Minibinder variants against a Laceyella DUF2313 domain-containing protein

The target is a DUF2313 domain-containing protein from Laceyella.

Target sequence: MDVSKQDLYDLIDRLDPREWKAAHAFLLNLVQTASQDASQSQKRRFYAEIEKKEAVVRPISEREMEQMSGLLEQLTLSELQAELAVPVTWNGPIDCHVMISAAIVPFLREQSPSEQRTIMETMAELQCFPPRLEMRRLFELEGNLQLNMGLYRSICYIDHENDAIVVFTLDYDG

Starting binder sequence: EDFDYENLTDEDIGINAEKVRELLDSGDYKGASKYQLDVYRKTKDEELKQKVAREFFKALIEYLKKKRKEQ

This is the structural model for those sequences.
């Protein structure tokens, strides 16, 4: 059964003005939900295309395994900046959340301040959709990507349900 | 679990992954981490080490998804 826009206007005209706030809140929620669903579908398609690309499967290094075993204590980008005392400015869009395993901090601290800044700027760009970053399929696991950052790589997971990207590791790109 | 690390099988790797999931679900993060890292280090064959790492990564992803749902 098709509902026209005029049908909706007619209902609004019949609505007691005391209920207008409730009707407005309901319609606003529908508009916002539909927009969010479309954006998430676009993101899923984008990352699915990256996963279709053939890539050389690179072994998990001992450092990466140790970082993954360091467990799931996660930092926001702001918390990471505070840990390193390295300021990073991001003026671009923020289209998703980026969470970073605290287990990468000891290795990141060993890098030069210039490399720390570059790595953290790359992490900040993950907030933007679509990211202009080199990513490749890792294994045959859905949502698991290798992020290439010059001399470094990270293993990350695209958590579509929570609109987040989780960075698990940081190691030399060998 | 005392696996035969010289002759680790796909079944052993599956048992290991289930143990990791159990430890994570009970909140024993350090136990899960130590257990999995120990198995990884004891595994001699490089191809099998990568299977162990892959299954651990899957268990972590499943756990992360579950924890985010609870928040």
């Amino acid at each position: 059964m098709d509902v026209s826009k005029q049908d909706l206007y007619d209902l609004i005209d019949r609505l007691d003005p005391r209920e207008w706030k409730a009707a407005h809140a309901f319609l606003l929620n529908l508009v916002q939900t539909a927009s969010q669903d479309a954006s998430q579908s676009q993101k899923r398609r984008f990352y699915a295309e990256i996963e279709k690309k053939e890539a050389v499967v690179r072994p998990i290094s001992e450092r990466e395994m140790e970082q993954m075993s360091g467990l799931l204590e996660q930092l926001t980008l702001s918390e990471l900046q505070a840990e390193l005392a390295v300021p990073v400015t991001w003026n671009g869009p923020i289209d998703c959340h980026v969470m970073i395993s605290a287990a990468i901090v000891p290795f990141l601290r060993e890098q030069s301040p210039s490399e720390q800044r570059t790595i953290m700027e790359t992490m900040a760009e993950l907030q933007c959709f679509p990211p202009r970053l080199e990513m490749r399929r890792l294994f045959e696991l859905e949502g698991n990507l290798q992020l290439n950052m010059g001399l470094y790589r990270s293993i990350c997971y695209i958590d579509h349900e929570n609109d987040a990207i989780v960075v698990f590791t940081l190691d030399y790109d060998g | 679990e005392d696996f035969d690390y010289e002759n680790l099988t796909d079944e052993d790797i599956g048992i290991n992954a289930e143990k990791v999931r159990e430890l994570l679900d009970s909140g024993d993060y350090k136990g899960a981490s130590k257990y999995q890292l120990d198995v990884y280090r004891k595994t001699k064959d490089e191809e099998l080490k990568q299977k162990v790492a892959r299954e651990f990564f899957k268990a972590l992803i499943e756990y992360l998804k579950k924890k985010r749902k609870e928040q």

All structures and outcomes here are computed predictions, and no binding has been measured.

The first variant changes Q to N at position 36, in the binder's second helix, and the modelled interface improves. Q36 rests against target M65, whereas the shorter N36 only grazes it. Binder L37 gains contact with target S69, and binder Y40 loses a hydrogen bond to the backbone of target I60. These contacts do not clearly explain the gain. This variant becomes the parent, the best design so far, on which further mutations are made.

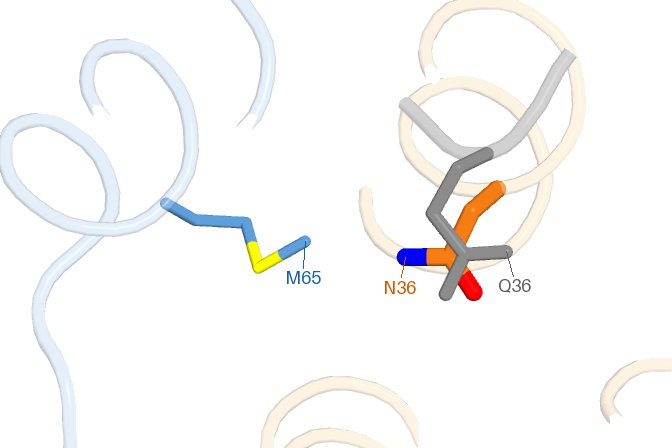
Q to N at position 36 beside target M65, with the old side chain gray, the new one orange and the target residue blue. Each close-up shows one of several predicted models, with close polar atoms joined by dashes; the text counts only contacts that most of the models share.

Combining Y to F at position 29 with K to M at position 65 decreases predicted affinity. Binder Y29, in helix 2, hydrogen-bonds to the backbone of target M68 and touches target L71 and L72. Lacking the hydroxyl, F29 keeps only L72. In helix 3, either residue at position 65 meets target Y157. The lost hydrogen bond may matter, but neither mutation is tested alone.

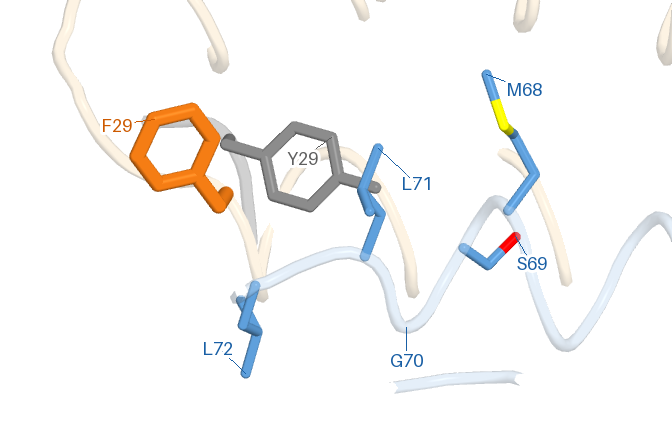
Y to F at position 29, with target M68, S69, G70, L71 and L72.

With Y to Q at position 40 and I to M at position 61, the design comes out far behind in the prediction. Binder Y40 covers target E62 and M65, while Q40 reaches only M65. In helix 3, binder I61 lies against target L141, Y157 and F168, of which methionine retains just F168. Thinner packing on both helices is a plausible cause.

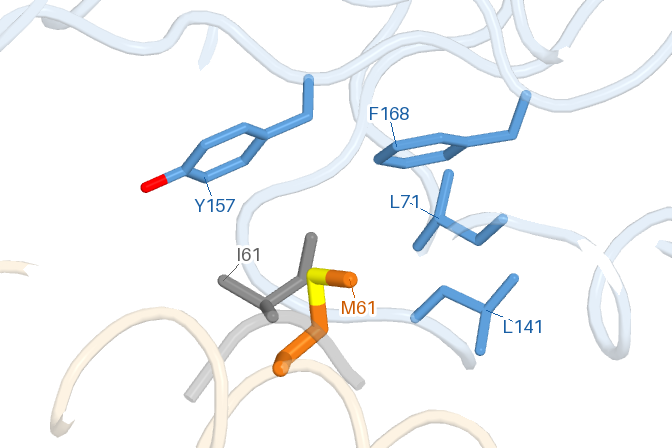
I to M at position 61, with target L71, L141, Y157 and F168.

E to W at position 46, early in helix 3, is expected to hurt considerably. The glutamate has no stable contact with the target, and the tryptophan leans on target P59. That added contact does not explain the result, and it shows that touching more of the target need not make a better design.

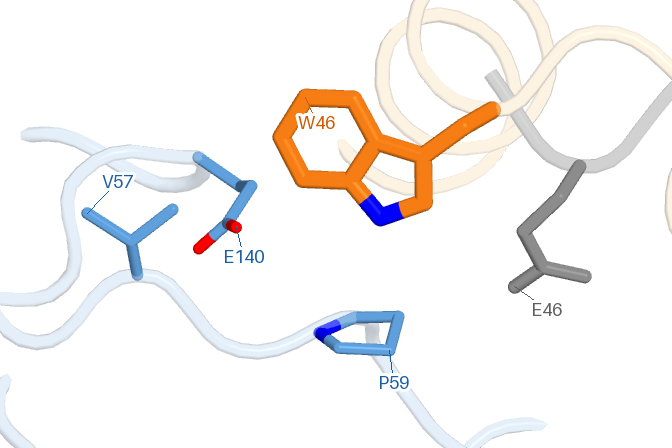
E to W at position 46, near target V57, P59 and E140.

The next variant pairs S to E at position 33 with K to R at position 65, and the modelled interface deteriorates. Binder residue 33 still touches target S69, but the arginine only brushes target Y157, where the lysine sits snugly. Binder L37, A53 and R54 also lose their respective contacts with target S69, I60 and F139, suggesting that the pair loosens the fit beyond the mutated sites.

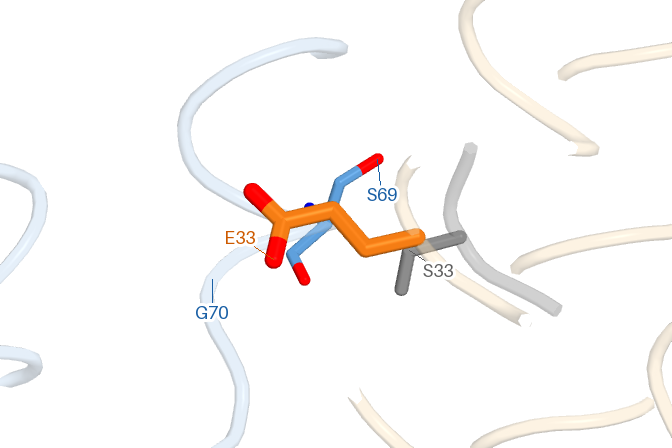
S to E at position 33, beside target S69 and G70.

After I to Q at position 61, predicted affinity decreases. The glutamine hydrogen-bonds to target N144 and stays against target Y157, but gives up target L141 and F168. The new polar bond apparently does not repay the lost hydrophobic packing. Methionine at this position also loses target L141, so the branched shape of isoleucine may suit this patch.

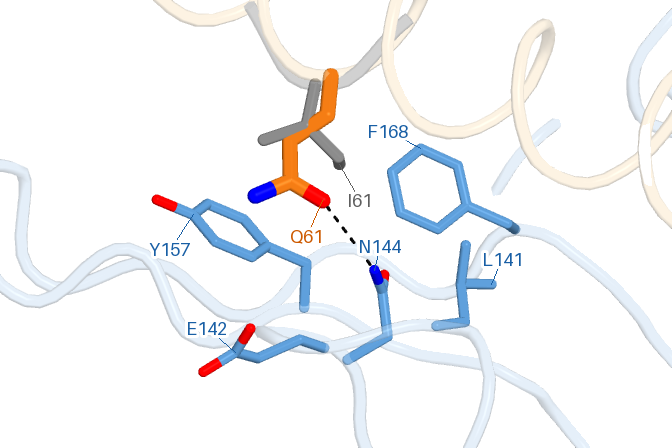
I to Q at position 61, among target L141, E142, N144, Y157 and F168.

Changing F to I at position 56 leaves the design behind the parent in the prediction. The ring of binder F56, in helix 3, spans target M65, M68 and S69, while isoleucine reaches only M65. Binder Y40 regains its hydrogen bond to the backbone of target I60, but the smaller side chain probably covers too little of the target helix.

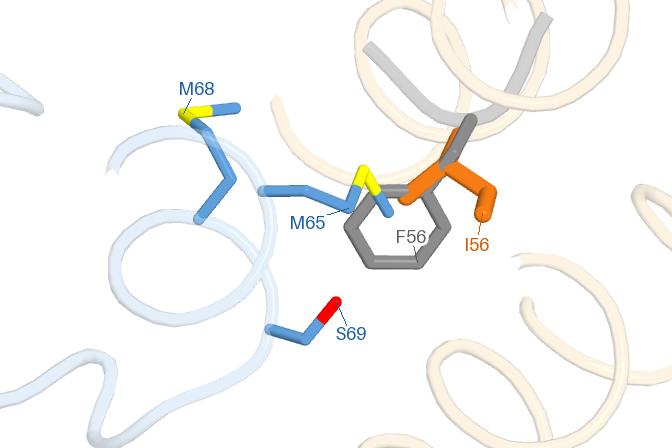
F to I at position 56, with target M65, M68 and S69.

L to Y at position 64 leaves predicted affinity about the same. Binder L64, further along helix 3, touches target F168, and the tyrosine meets target L72 and Y157 instead. Binder F57 meanwhile loses target F139. This looks like an even trade, and the parent keeps its leucine.

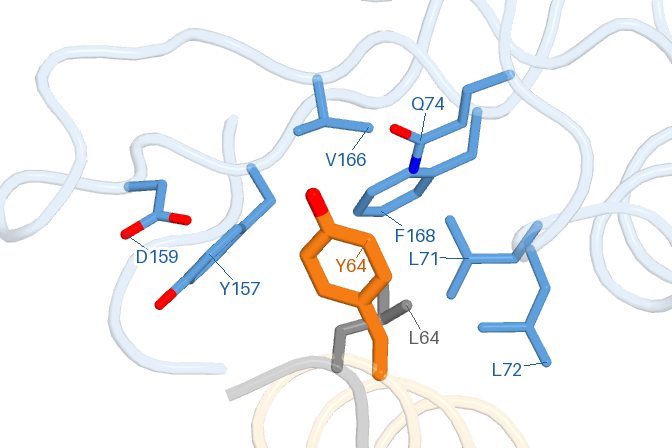
L to Y at position 64, with target residues including L72, Y157 and F168.

When D to E at position 25 accompanies Y to W at position 40, the modelled interface improves. Binder residue 25, in helix 1, makes no lasting target contact in either form. W40 keeps the tyrosine's contacts with target E62 and M65 and extends to target S61. Binder L37 also gains target M65, and binder K65 hydrogen-bonds to target Y157. The broader ring may cover the start of the target helix better, although its effect is not separated from that of E25. Both mutations enter the parent.

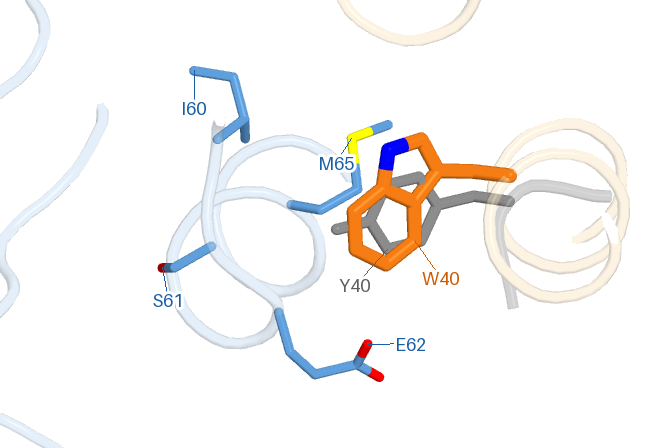
Y to W at position 40, with target I60, S61, E62 and M65.

A variant with N to M at position 36 and F to N at position 57 comes out ahead in the prediction. Where binder N36 skims target M65, M36 settles against target S69. In helix 3, N57 gives up the phenylalanine's contacts with target I155 and F168, keeps target M68 and F139, and hydrogen-bonds to target N144. Binder K69 gains a salt bridge to target E161, while binder Y29 loses its hydrogen bond. Pairing one amide with another may suit this otherwise largely hydrophobic patch, but either mutation could account for the gain. Both are carried forward.

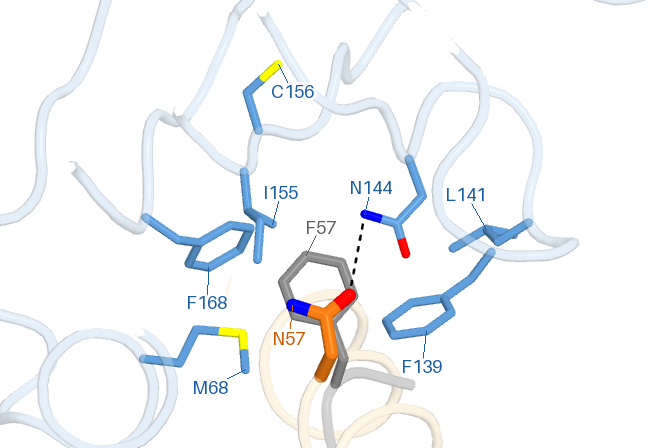
F to N at position 57, with target residues including M68, F139, N144, I155 and F168.

Together, S to D at position 33 and K to H at position 69 are expected to hurt. In this parent, binder S33 hydrogen-bonds to the backbone of target S69, and aspartate keeps the contact without the bond. Histidine, shorter than lysine and mostly uncharged, loses the salt bridge to target E161. Either missing polar interaction could be responsible.

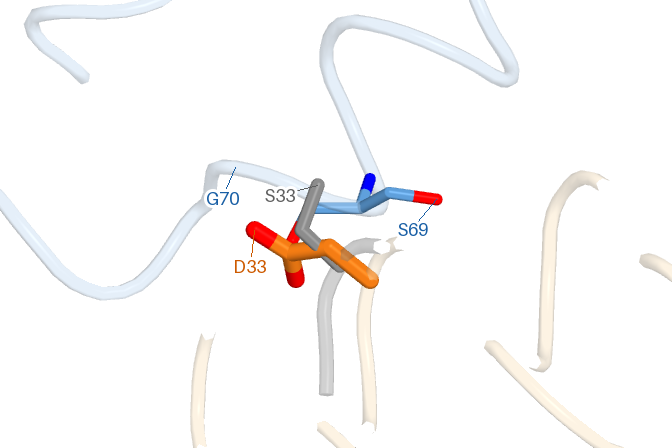
S to D at position 33, beside target S69 and G70.

With A to L at position 53 and R to K at position 54, predicted affinity decreases sharply. Binder A53 touches only target I60, and leucine adds target M65, M68 and L141. Binder R54 lies against target F139 and forms a salt bridge with target E140, both of which lysine scarcely reaches. Binder Q50 also loses its hydrogen bond to the backbone of target I60. The leucine may wedge the surfaces apart, the lysine may be too short, or both.

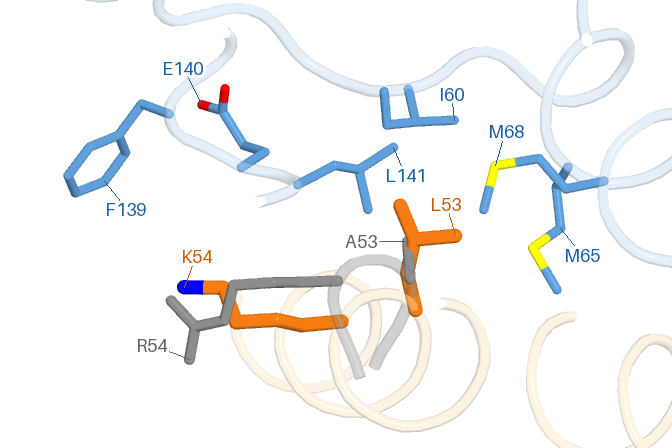
A to L at position 53 and R to K at position 54, with target I60, M65, M68, F139, E140 and L141.

L to M at position 60 makes the modelled interface deteriorate markedly. Binder L60 sits on target M68. The methionine touches target I60, M65 and M68, but the whole binder now docks differently, so these are not simple additions to the old interface. The branched leucine may help to hold the parent's arrangement.

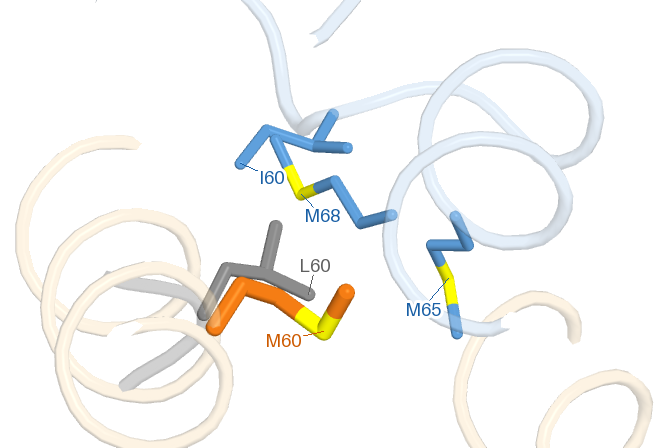
L to M at position 60, with the old binder laid onto the new pose, near target I60, M65 and M68.

Pairing R to M at position 54 with K to F at position 65 puts the design behind in the prediction. Binder M54 touches target I60 and E142 in place of F139 and the E140 salt bridge. Binder F65 keeps target Y157 and adds target D159 and V166, while binder L64 and R68 lose target L72 and N162, respectively. The added nonpolar packing seems not to make up for what is lost.

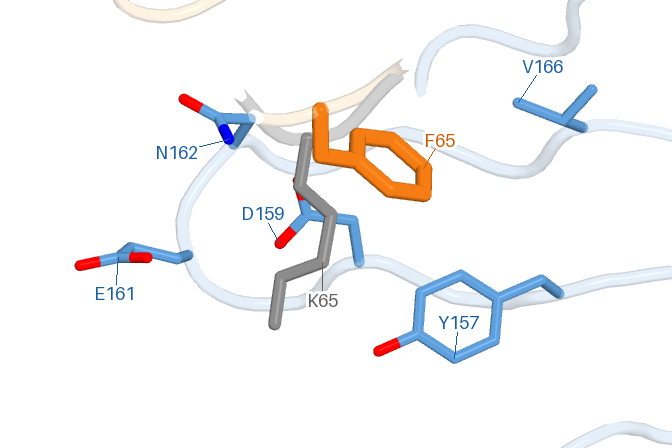
K to F at position 65, with target Y157, D159, E161, N162 and V166.

The combination of W to I at position 40 and Q to N at position 50 is expected to hurt badly. In the parent, W40 covers target S61, E62 and M65, and Q50 lies against target P59 and I60, hydrogen-bonding to the latter's backbone. The variant cannot be placed reliably on the target, so its contacts are unknown. Shrinking both side chains may remove the anchor at this end of the interface.

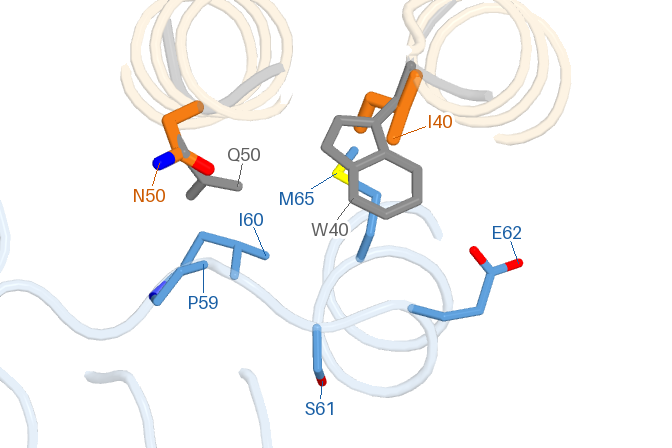
W to I at position 40 and Q to N at position 50, laid onto the parent's pose, with target P59, I60, S61, E62 and M65.

For M to L at position 36 with R to L at position 54, predicted affinity decreases. Binder L36 keeps target S69 and adds target M65. Binder L54 meets target L141 and E142, losing the arginine's F139 contact and E140 salt bridge. Each replacement of R54 loses that bridge and fares worse, which suggests that it matters, though each comes with a second mutation.

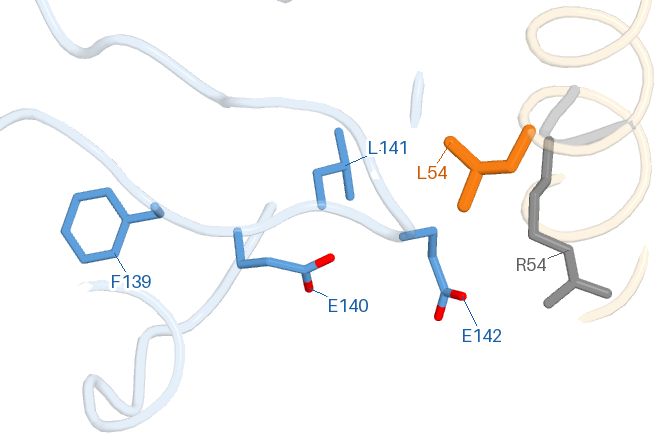
R to L at position 54, with target F139, E140, L141 and E142.

On changing M to K at position 36, the modelled interface deteriorates greatly. Lysine exchanges the methionine's packing against target S69 for a hydrogen bond to the backbone of target M65, and binder Q50 loses its packing against target I60. The other residues tried here are all neutral, so the likely cost is a partly buried charge with no acidic partner.

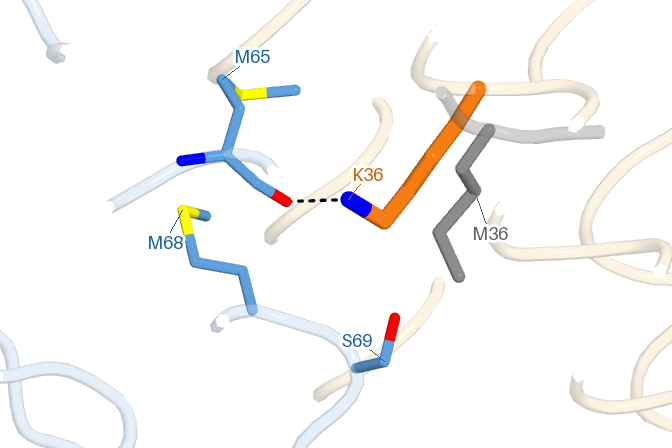
M to K at position 36, with target M65, M68 and S69.

The best design comes out far ahead of the start in the prediction, and its interface is modelled with confidence. It carries D to E at position 25, Q to M at position 36 (by way of N), Y to W at position 40 and F to N at position 57.

Final binder sequence: EDFDYENLTDEDIGINAEKVRELLESGDYKGASKYMLDVWRKTKDEELKQKVAREFNKALIEYLKKKRKEQ

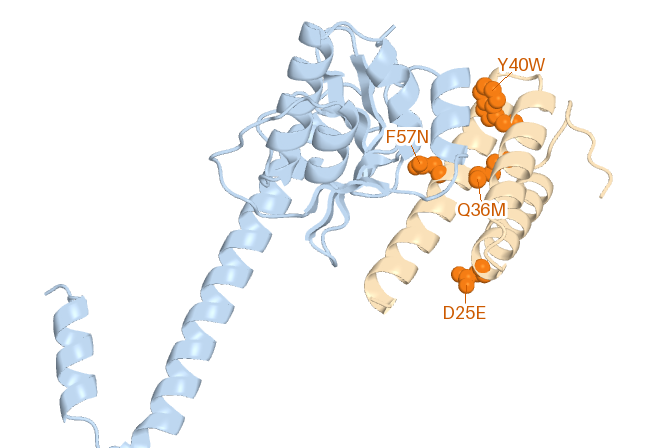
The final complex, with the target pale blue, the binder pale orange and the side chains that differ from the start as orange spheres.

The predictions favor a binder that lays two helices over the target's stretch from P59 to L72 and the neighboring patch around F139, Y157 and F168. On binder helix 2, they favor a large aromatic at 40 and leucine at 37 over target M65, a neutral residue at 36, and serine at 33 to bond with the target backbone. Binder R41, never varied, pairs with target E62 and E66.

On binder helix 3, the favored hydrophobic residues are F56, L60 and I61, each supported by a single mutation, while position 64 accepts leucine or tyrosine. Paired mutations point less firmly to a small residue at 53 and to matched polar groups: binder Q50 with the backbone of target I60, R54 with target E140, N57 with target N144, and K69 with target E161. The predictions disfavor lysine at binder position 36, tryptophan at 46, isoleucine at 56 and unbranched replacements at 60 or 61. With less certainty, they also weigh against acids at 33, smaller residues at 40 and the loss of binder R54 or K65.